# Shaping a minibinder for geranylgeranylglyceryl phosphate synthase

The target is geranylgeranylglyceryl phosphate synthase from Methanospirillum hungatei JF-1, an enzyme of archaeal membrane lipid synthesis. The site spans helices, strands and loops, mixing nonpolar side chains with charged ones.

Target sequence: MHTKWKTWAHVTKLDPDKHLTEDEIAEIATSGTDALILSGTLNITKDNMSQLRDQVKEYGLPLVVEPAGPESVIFHGIDLLYVASVMNTSDARWIVGKHRDWAMNPDIVWEKVIPEAYIVLNPNSAVGRVTGADCGISAEEVAAYASIADHYFKFPIVYIEYSGMYGNPDIVKRAGEAIDHAVLYYGGGIDSAEKAAEMAKYADTIVVGNAVYEKGVKTLLETVQAVQ

Starting 70-residue minibinder: SEEFQEAYNAMREFLVDLADDGDIPGMTLDNVLQEFGDYLDDLSDDERAEFEDVAQEMIEILASGNFFVF

Here is the predicted structure of the unmutated complex.
């Protein structure tokens, strides 16, 4: 897994607190998506995270956990743990403070941890509200945050986060022009082949999540096909 | 509006600080509205309704402990 994740074009985000049938899981896991990210906002525990991991592990896809907090962190049976720092907030807790508190625990498997530089652009999202992210920044400011994340902090991932909203492709394009080494992730509102293809022009990796639950597995399959 | 953003930022700081101290499990929407009454007087009816919805959502998220960043 060491550097293979850098080549992923399409990843699917699944919520441990939301139900999928065995047939739906099989269709998702065989869709051609490059990896599964196990992530959710509400009611996420080690138990339901482990249950979702166990439901999907037989398909042999790379498994990523993106935890909501320390309580939902698991390392066994997963390939990577994505841990976000929010760049566009003035509240240092969401940049490094919570991470310091987590690091006081001795059980972290650091070789599985991949830090993400989050740039949060949806003011109506849970992450935007809780972190106080400055979601109204200009495309120039987004590109500057991306450049700092890549060139100065050396984050391996720069992640443009729109949550359930479809973002501005020009912002994603300009963020990509500002970075050289980081992998550019985009997540938010990809619910059609056309949107997937559009954001895939500018992001290295697109993340599809809500569409699985709101529009179904057929829509996910169409987003995979659009970026192959 | 500028008034809504000021009220929102004050509420966010208040609730996140409570969560860090372990005090969110007892916080209710009514407690927040009582705490922020002066801010609410400056808001339109639509903005006040939005403030209440956001406050309730934030209480639920912070009480769960299962939010996106550690």
């Amino acid at each position: 897994m060491h550097t293979k994740w850098k080549t992923w074009a399409h990843v699917t985000k699944l919520d441990p607190d939301k139900h999928l049938t065995e047939d739906e899981i099989a269709e998702i896991a065989t869709s051609g998506t490059d990896a599964l990210i196990l992530s959710g906002t509400l009611n996420i525990t080690k138990d339901n995270m482990s249950q979702l991991r166990d439901q999907v592990k037989e398909y042999g896809l790379p498994l990523v956990v993106e935890p909501a907090g320390p309580e939902s962190v698991i390392f066994h049976g997963i390939d990577l743990l994505y841990v976000a720092s929010v760049m566009n907030t003035s509240d240092a807790r969401w940049i490094v403070g919570k991470h310091r508190d987590w690091a006081m625990n001795p059980d972290i498997v650091w070789e599985k941890v991949i830090p993400e530089a989050y740039i949060v652009l949806n003011p109506n999202s849970a992450v935007g509200r809780v972190t106080g992210a400055d979601c109204g920044i200009s495309a120039e400011e987004v590109a500057a945050y991306a450049s700092i994340a890549d060139h100065y902090f050396k984050f391996p991932i720069v992640y443009i986060e729109y949550s359930g909203m479809y973002g501005n492709p020009d912002i994603v394009k300009r963020a990509g022009e500002a970075i050289d080494h980081a992998v550019l992730y985009y997540g938010g509102g990809i619910d059609s082949a056309e949107k997937a293809a559009e954001m895939a022009k500018y992001a290295d990796t697109i993340v599809v999540g809500n569409a699985v639950y709101e529009k179904g597995v057929k829509t996910l399959l169409e987003t995979v096909q659009a970026v192959q | 509006s500028e008034e809504f953003q000021e009220a929102y930022n004050a509420m966010r700081e208040f609730l996140v600080d409570l969560a860090d101290d372990g005090d969110i499990p007892g916080m209710t929407l009514d407690n927040v509205l009582q705490e922020f009454g002066d801010y609410l007087d400056d808001l339109s009816d639509d903005e006040r309704a939005e403030f209440e919805d956001v406050a309730q959502e934030m209480i639920e998220i912070l009480a769960s402990g299962n939010f996106f960043v550690f």

Every structure and outcome here is computed, with no affinity measurement behind it. Each step mutates the working design, the best binder so far.

## Tryptophan in place of Val69

Problem: What does a much larger side chain do in the binder's tail loop?

Solution: It is predicted to be tolerated, without gain, so valine stays. Valine rests against the target's Ala84, Val86 and Trp94, whereas tryptophan meets target Lys98 in a shifted pose. New contacts from neighbouring binder residues may offset the losses.

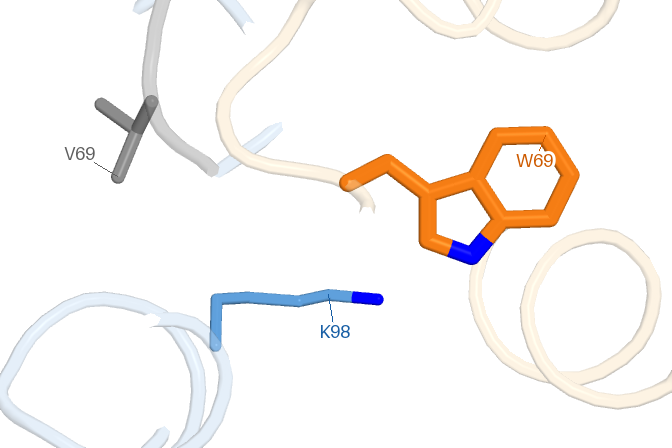
Tryptophan (orange) in place of Val69 (gray), with target Lys98 (blue) and the old binder overlaid on the new pose. These views use one predicted model apiece and draw its polar contacts as dashes; the text follows the consensus of the predictions, so the two can differ.

## Tyrosine in place of Val69, histidine in place of Phe70

Problem: How do two more polar, aromatic residues fare at the tail's tip?

Solution: The pair is predicted to bind worse and is dropped. As the pose shifts, tyrosine moves to target Thr41 and Ala126, while histidine trades phenylalanine's packing against target Pro67, Val83 and Trp102 for a hydrogen bond to target Lys13. Lost nonpolar packing may matter, but neither mutation can be blamed alone.

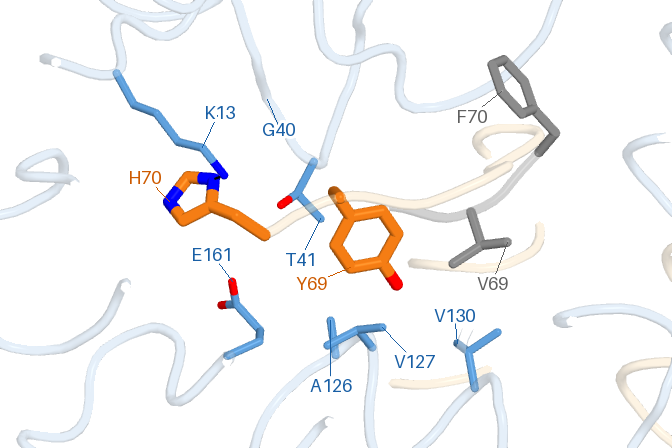
Tyrosine in place of Val69 and histidine in place of Phe70, with target Lys13, Thr41 and Ala126.

## Leucine in place of Ser64

Problem: What if this small polar residue in helix 3 becomes larger and nonpolar?

Solution: The mutation is predicted to be damaging, and serine remains. Both side chains only graze the target around Thr41. Elsewhere, binder Arg12 loses its salt bridge to target Asp91, and binder Tyr8 its hydrogen bond to target Arg129, suggesting that helix 1 is disturbed.

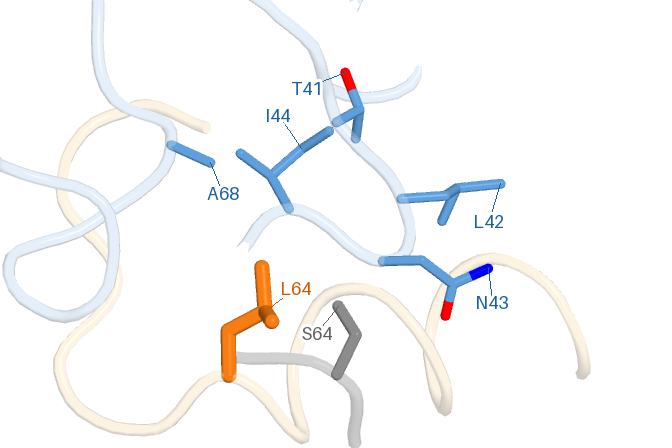
Leucine in place of Ser64, with target Thr41, Leu42, Asn43, Ile44 and Ala68.

## Aspartate in place of Val54

Problem: How does helix 3 take a negative charge here?

Solution: Predicted binding is about the same, so the working design stands. A salt bridge to target Arg129 replaces valine's packing against that residue, apparently an even trade.

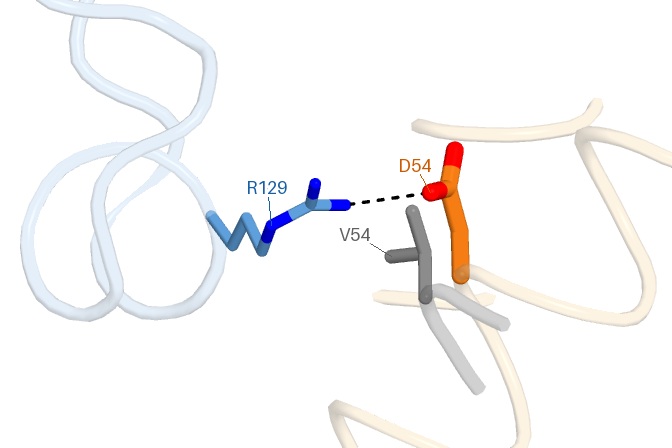
Aspartate in place of Val54, beside target Arg129.

## Isoleucine in place of Val54

Problem: What does one extra carbon do at the same position?

Solution: This version is predicted to bind better and becomes the working design. Like valine, isoleucine lies against target Arg129. It may cover the arginine's hydrocarbon stem more fully, although two hydrogen bonds disappear elsewhere.

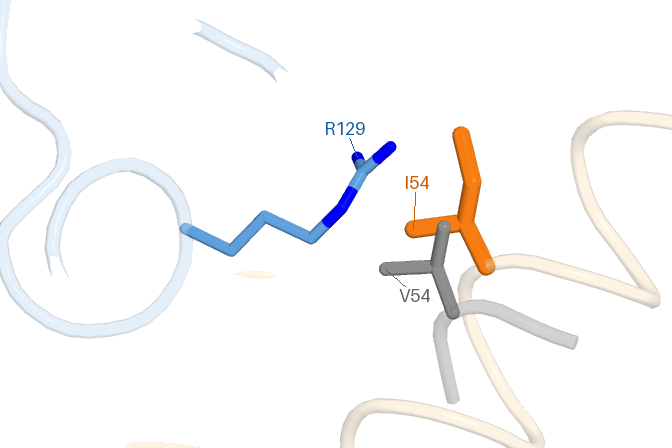
Isoleucine in place of Val54, beside target Arg129.

## Leucine in place of Met58, valine in place of Phe70

Problem: What follows from branched side chains in both helix 3 and the tail?

Solution: Together they are predicted to be advantageous, and both are kept. Methionine touches target Arg129; leucine also reaches its neighbour Val130. Binder residue 70 leaves the target patch around Pro67, Val83 and Trp102 for target Thr41, Ala126, Val127 and Val130. Either change could contribute.

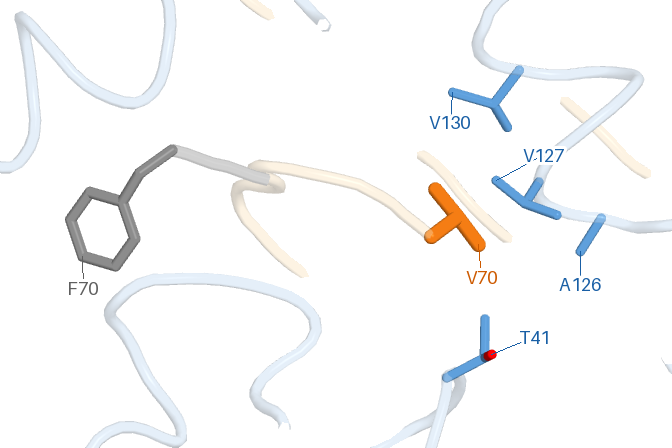
Valine in place of Phe70, with target Thr41, Ala126, Val127 and Val130.

## Alanine in place of Gly37, leucine in place of Glu60

Problem: What comes of making helices 2 and 3 more nonpolar?

Solution: The design is predicted to bind worse, so neither mutation is retained. Binder position 37 has no lasting target contact in either form. Leucine reaches target Leu42, which glutamate does not, while binder Arg12 loses a hydrogen bond to the backbone of target Val130. These contacts do not clearly explain the decline.

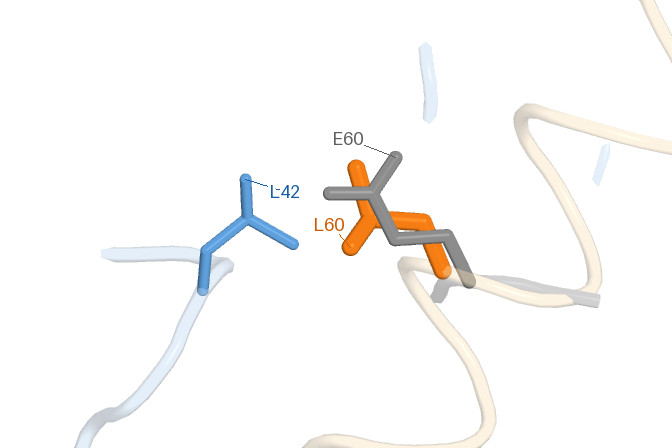
Leucine in place of Glu60, beside target Leu42.

## Glutamine in place of Pro25

Problem: What happens when a binder loop gives up a proline?

Solution: The mutation is predicted to be advantageous and carries forward. Neither residue steadily touches the target, so the effect is presumably indirect. A freer backbone might let helix 1 settle differently: binder Tyr8 gains packing against target Gly132, and binder Arg12 against target Asp91.

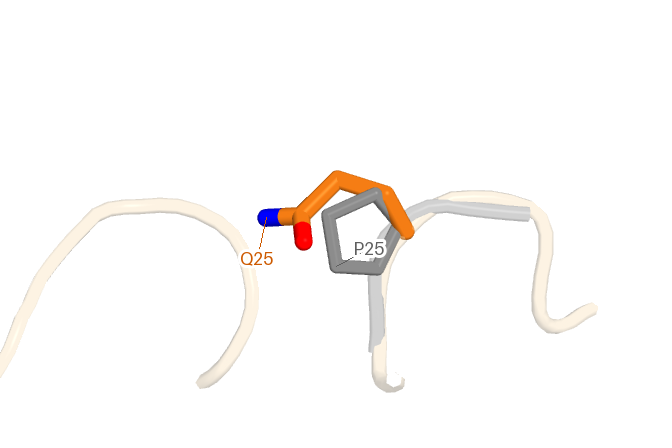
Glutamine in place of Pro25, with no target residue near enough to draw.

## Methionine in place of Glu57

Problem: Does removing this charge from helix 3 matter?

Solution: It is predicted to be tolerated but no better, and glutamate stays. Methionine exchanges the salt bridge to target Arg129 for packing against it. Binder Glu50 picks up a bridge to that arginine, perhaps compensating.

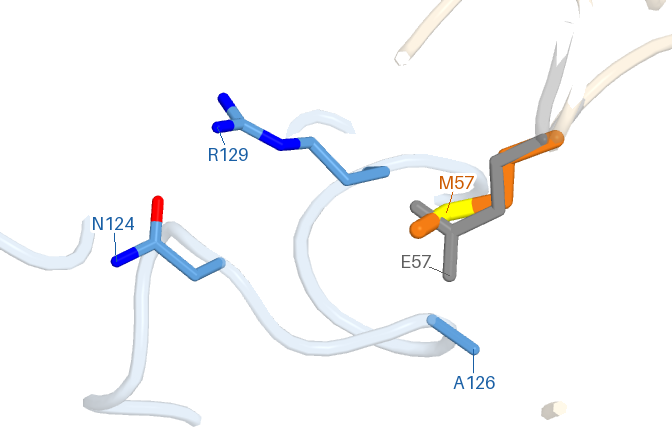
Methionine in place of Glu57, with target Asn124, Ala126 and Arg129.

## Glutamine in place of Asp20

Problem: Does removing this charge from helix 1 matter?

Solution: The variant is predicted to bind worse, and aspartate stays. Aspartate forms salt bridges with the target's Arg93 and Lys98, which neutral glutamine merely brushes. This positive patch seems to favor an acidic partner.

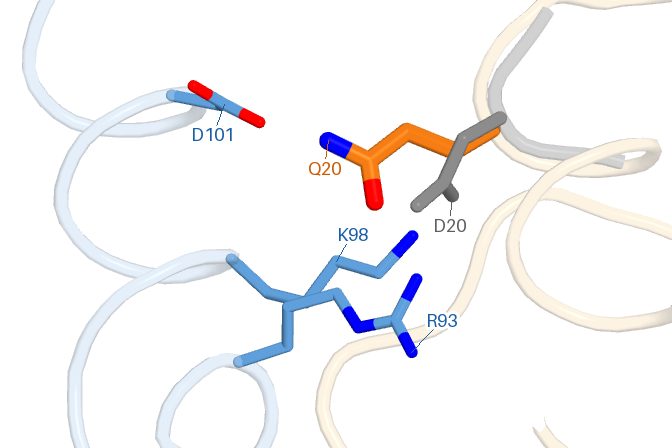
Glutamine in place of Asp20, with target Arg93, Lys98 and Asp101.

## Glutamate in place of Phe68

Problem: How does the tail respond when an acid replaces a ring?

Solution: The mutation is predicted to be severely damaging and is discarded. Phenylalanine by now covers a broad target patch including Pro67, Pro70, Val73, Val83 and Trp102. Glutamate keeps the backbone hydrogen bond to target Ala68, but packs only against target Pro70 and lies near target Glu71. Lost packing and charge repulsion probably combine.

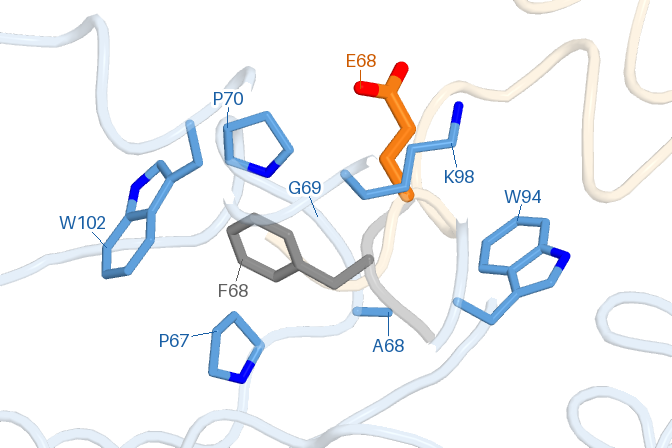
Glutamate in place of Phe68, with target Pro67, Ala68, Pro70 and Trp102.

## Phenylalanine in place of Val70

Problem: What if the binder's last residue regains its ring?

Solution: Predicted binding hardly changes, so valine remains. Both residues contact target Thr41, Ala126, Val127 and Val130, and phenylalanine adds a hydrogen bond from its backbone to target Tyr118. In this tail arrangement, either nonpolar side chain appears to serve.

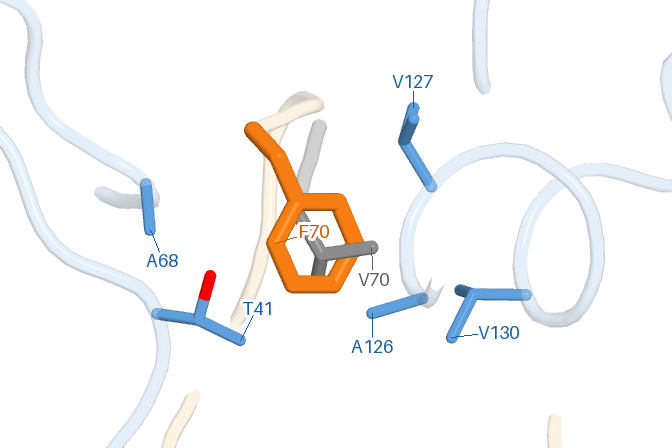
Phenylalanine in place of Val70, with target Thr41, Ala126, Val127 and Val130.

## Phenylalanine in place of Tyr8

Problem: What is this hydroxyl on helix 1 worth?

Solution: Its removal is predicted to be tolerated, without benefit, and tyrosine stays. Hydrogen bonds to the backbone of target Gly128 and Arg129 vanish, as does contact with target Gly132. The ring still leans on Arg129, which may be enough.

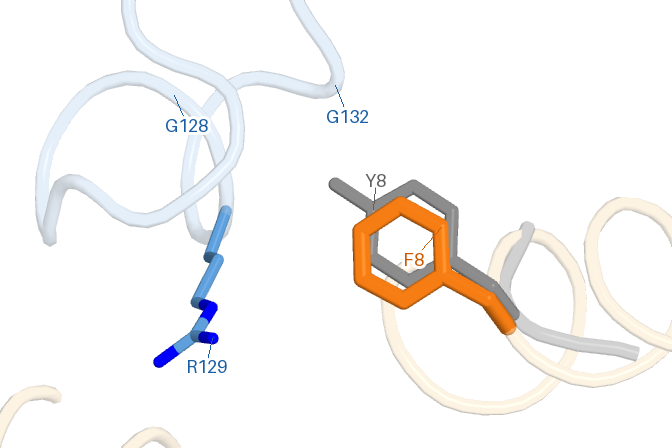
Phenylalanine in place of Tyr8, with target Gly128, Arg129 and Gly132.

## Lysine in place of Leu58, phenylalanine in place of Val69

Problem: How do a charge in helix 3 and another ring in the tail fare together?

Solution: The pair is predicted to bind far worse and is dropped. Beforehand, leucine meets target Arg129 and Val130, and valine meets target Ala84, Val86, Tyr118 and Val127. The variant cannot be placed reliably, so its contacts are unknown. Lysine might repel Arg129, or phenylalanine might crowd the tail, but their effects cannot be separated.

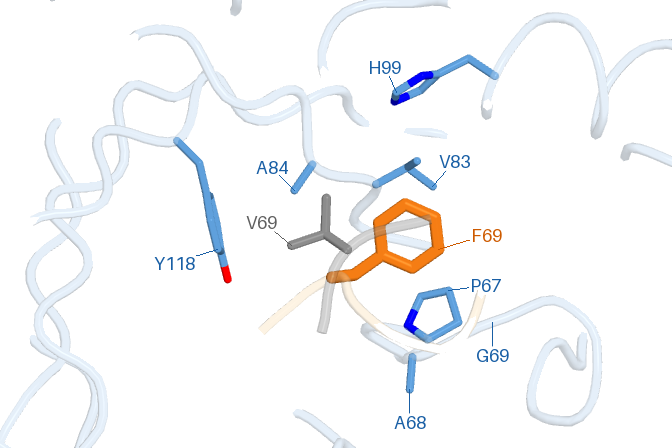
Phenylalanine in place of Val69, with target Ala68, Val83, Ala84 and Tyr118.

## Isoleucine in place of Leu58

Problem: What does moving a side-chain branch do in helix 3?

Solution: The design is predicted to bind slightly better, and isoleucine is kept. Both isomers touch target Arg129 and Val130. Binder Glu57 gains contact with target Ala126, and binder Phe68 with target His99, suggesting a small adjustment in fit.

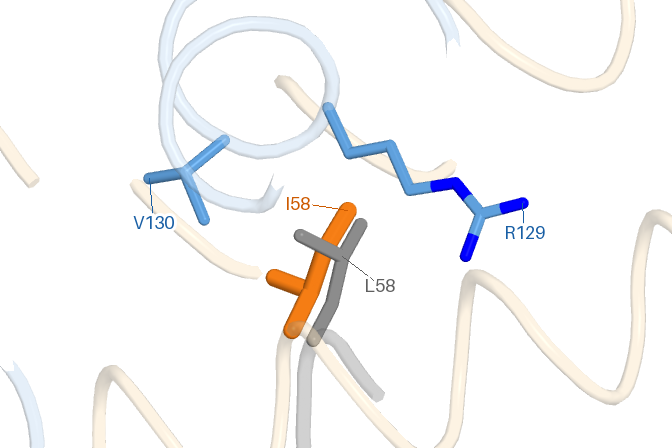
Isoleucine in place of Leu58, with target Arg129 and Val130.

## What this target wants

The best design overall: SEEFQEAYNAMREFLVDLADDGDIQGMTLDNVLQEFGDYLDDLSDDERAEFEDIAQEIIEILASGNFFVV

It carries glutamine in place of Pro25, isoleucine in place of both Val54 and Met58, and valine in place of Phe70. It is predicted to bind far better than the start, with moderate confidence in the modelled interface.

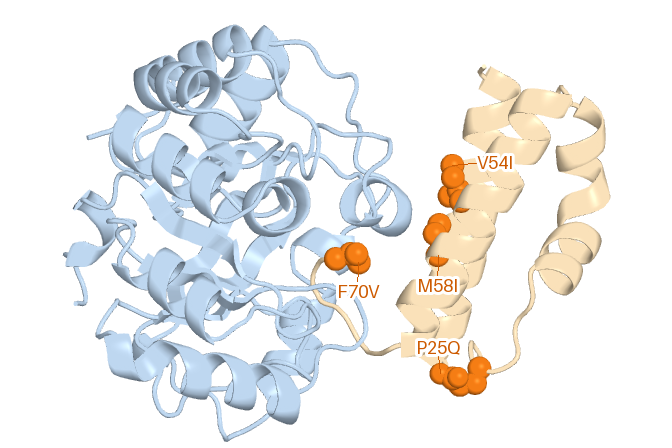
The final complex, with the target pale blue, the binder pale orange and the mutated side chains as orange spheres.

The predictions favor a nonpolar binder tail: phenylalanine at 68 for the target patch around Val83 and Trp102, valine at 69, and valine or phenylalanine at 70. The backbones of binder residues 68 and 69 hydrogen-bond to target Ala68.

On helix 3, they favor isoleucines at 54 and 58 against target Arg129, while the charge at binder position 57 appears dispensable. On helix 1, they favor an acid at 20 facing target Arg93 and Lys98, and accept tyrosine or phenylalanine at 8. Binder Arg12 and Asp17 supply further salt bridges, though neither is tested by mutation. Away from the interface, glutamine is preferred to proline at 25.

Above all, the predictions argue against glutamate at binder position 68 and against pairing lysine at 58 with phenylalanine at 69. They also disfavor glutamine at 20, leucine at 64, tyrosine at 69 with histidine at 70, and alanine at 37 with leucine at 60.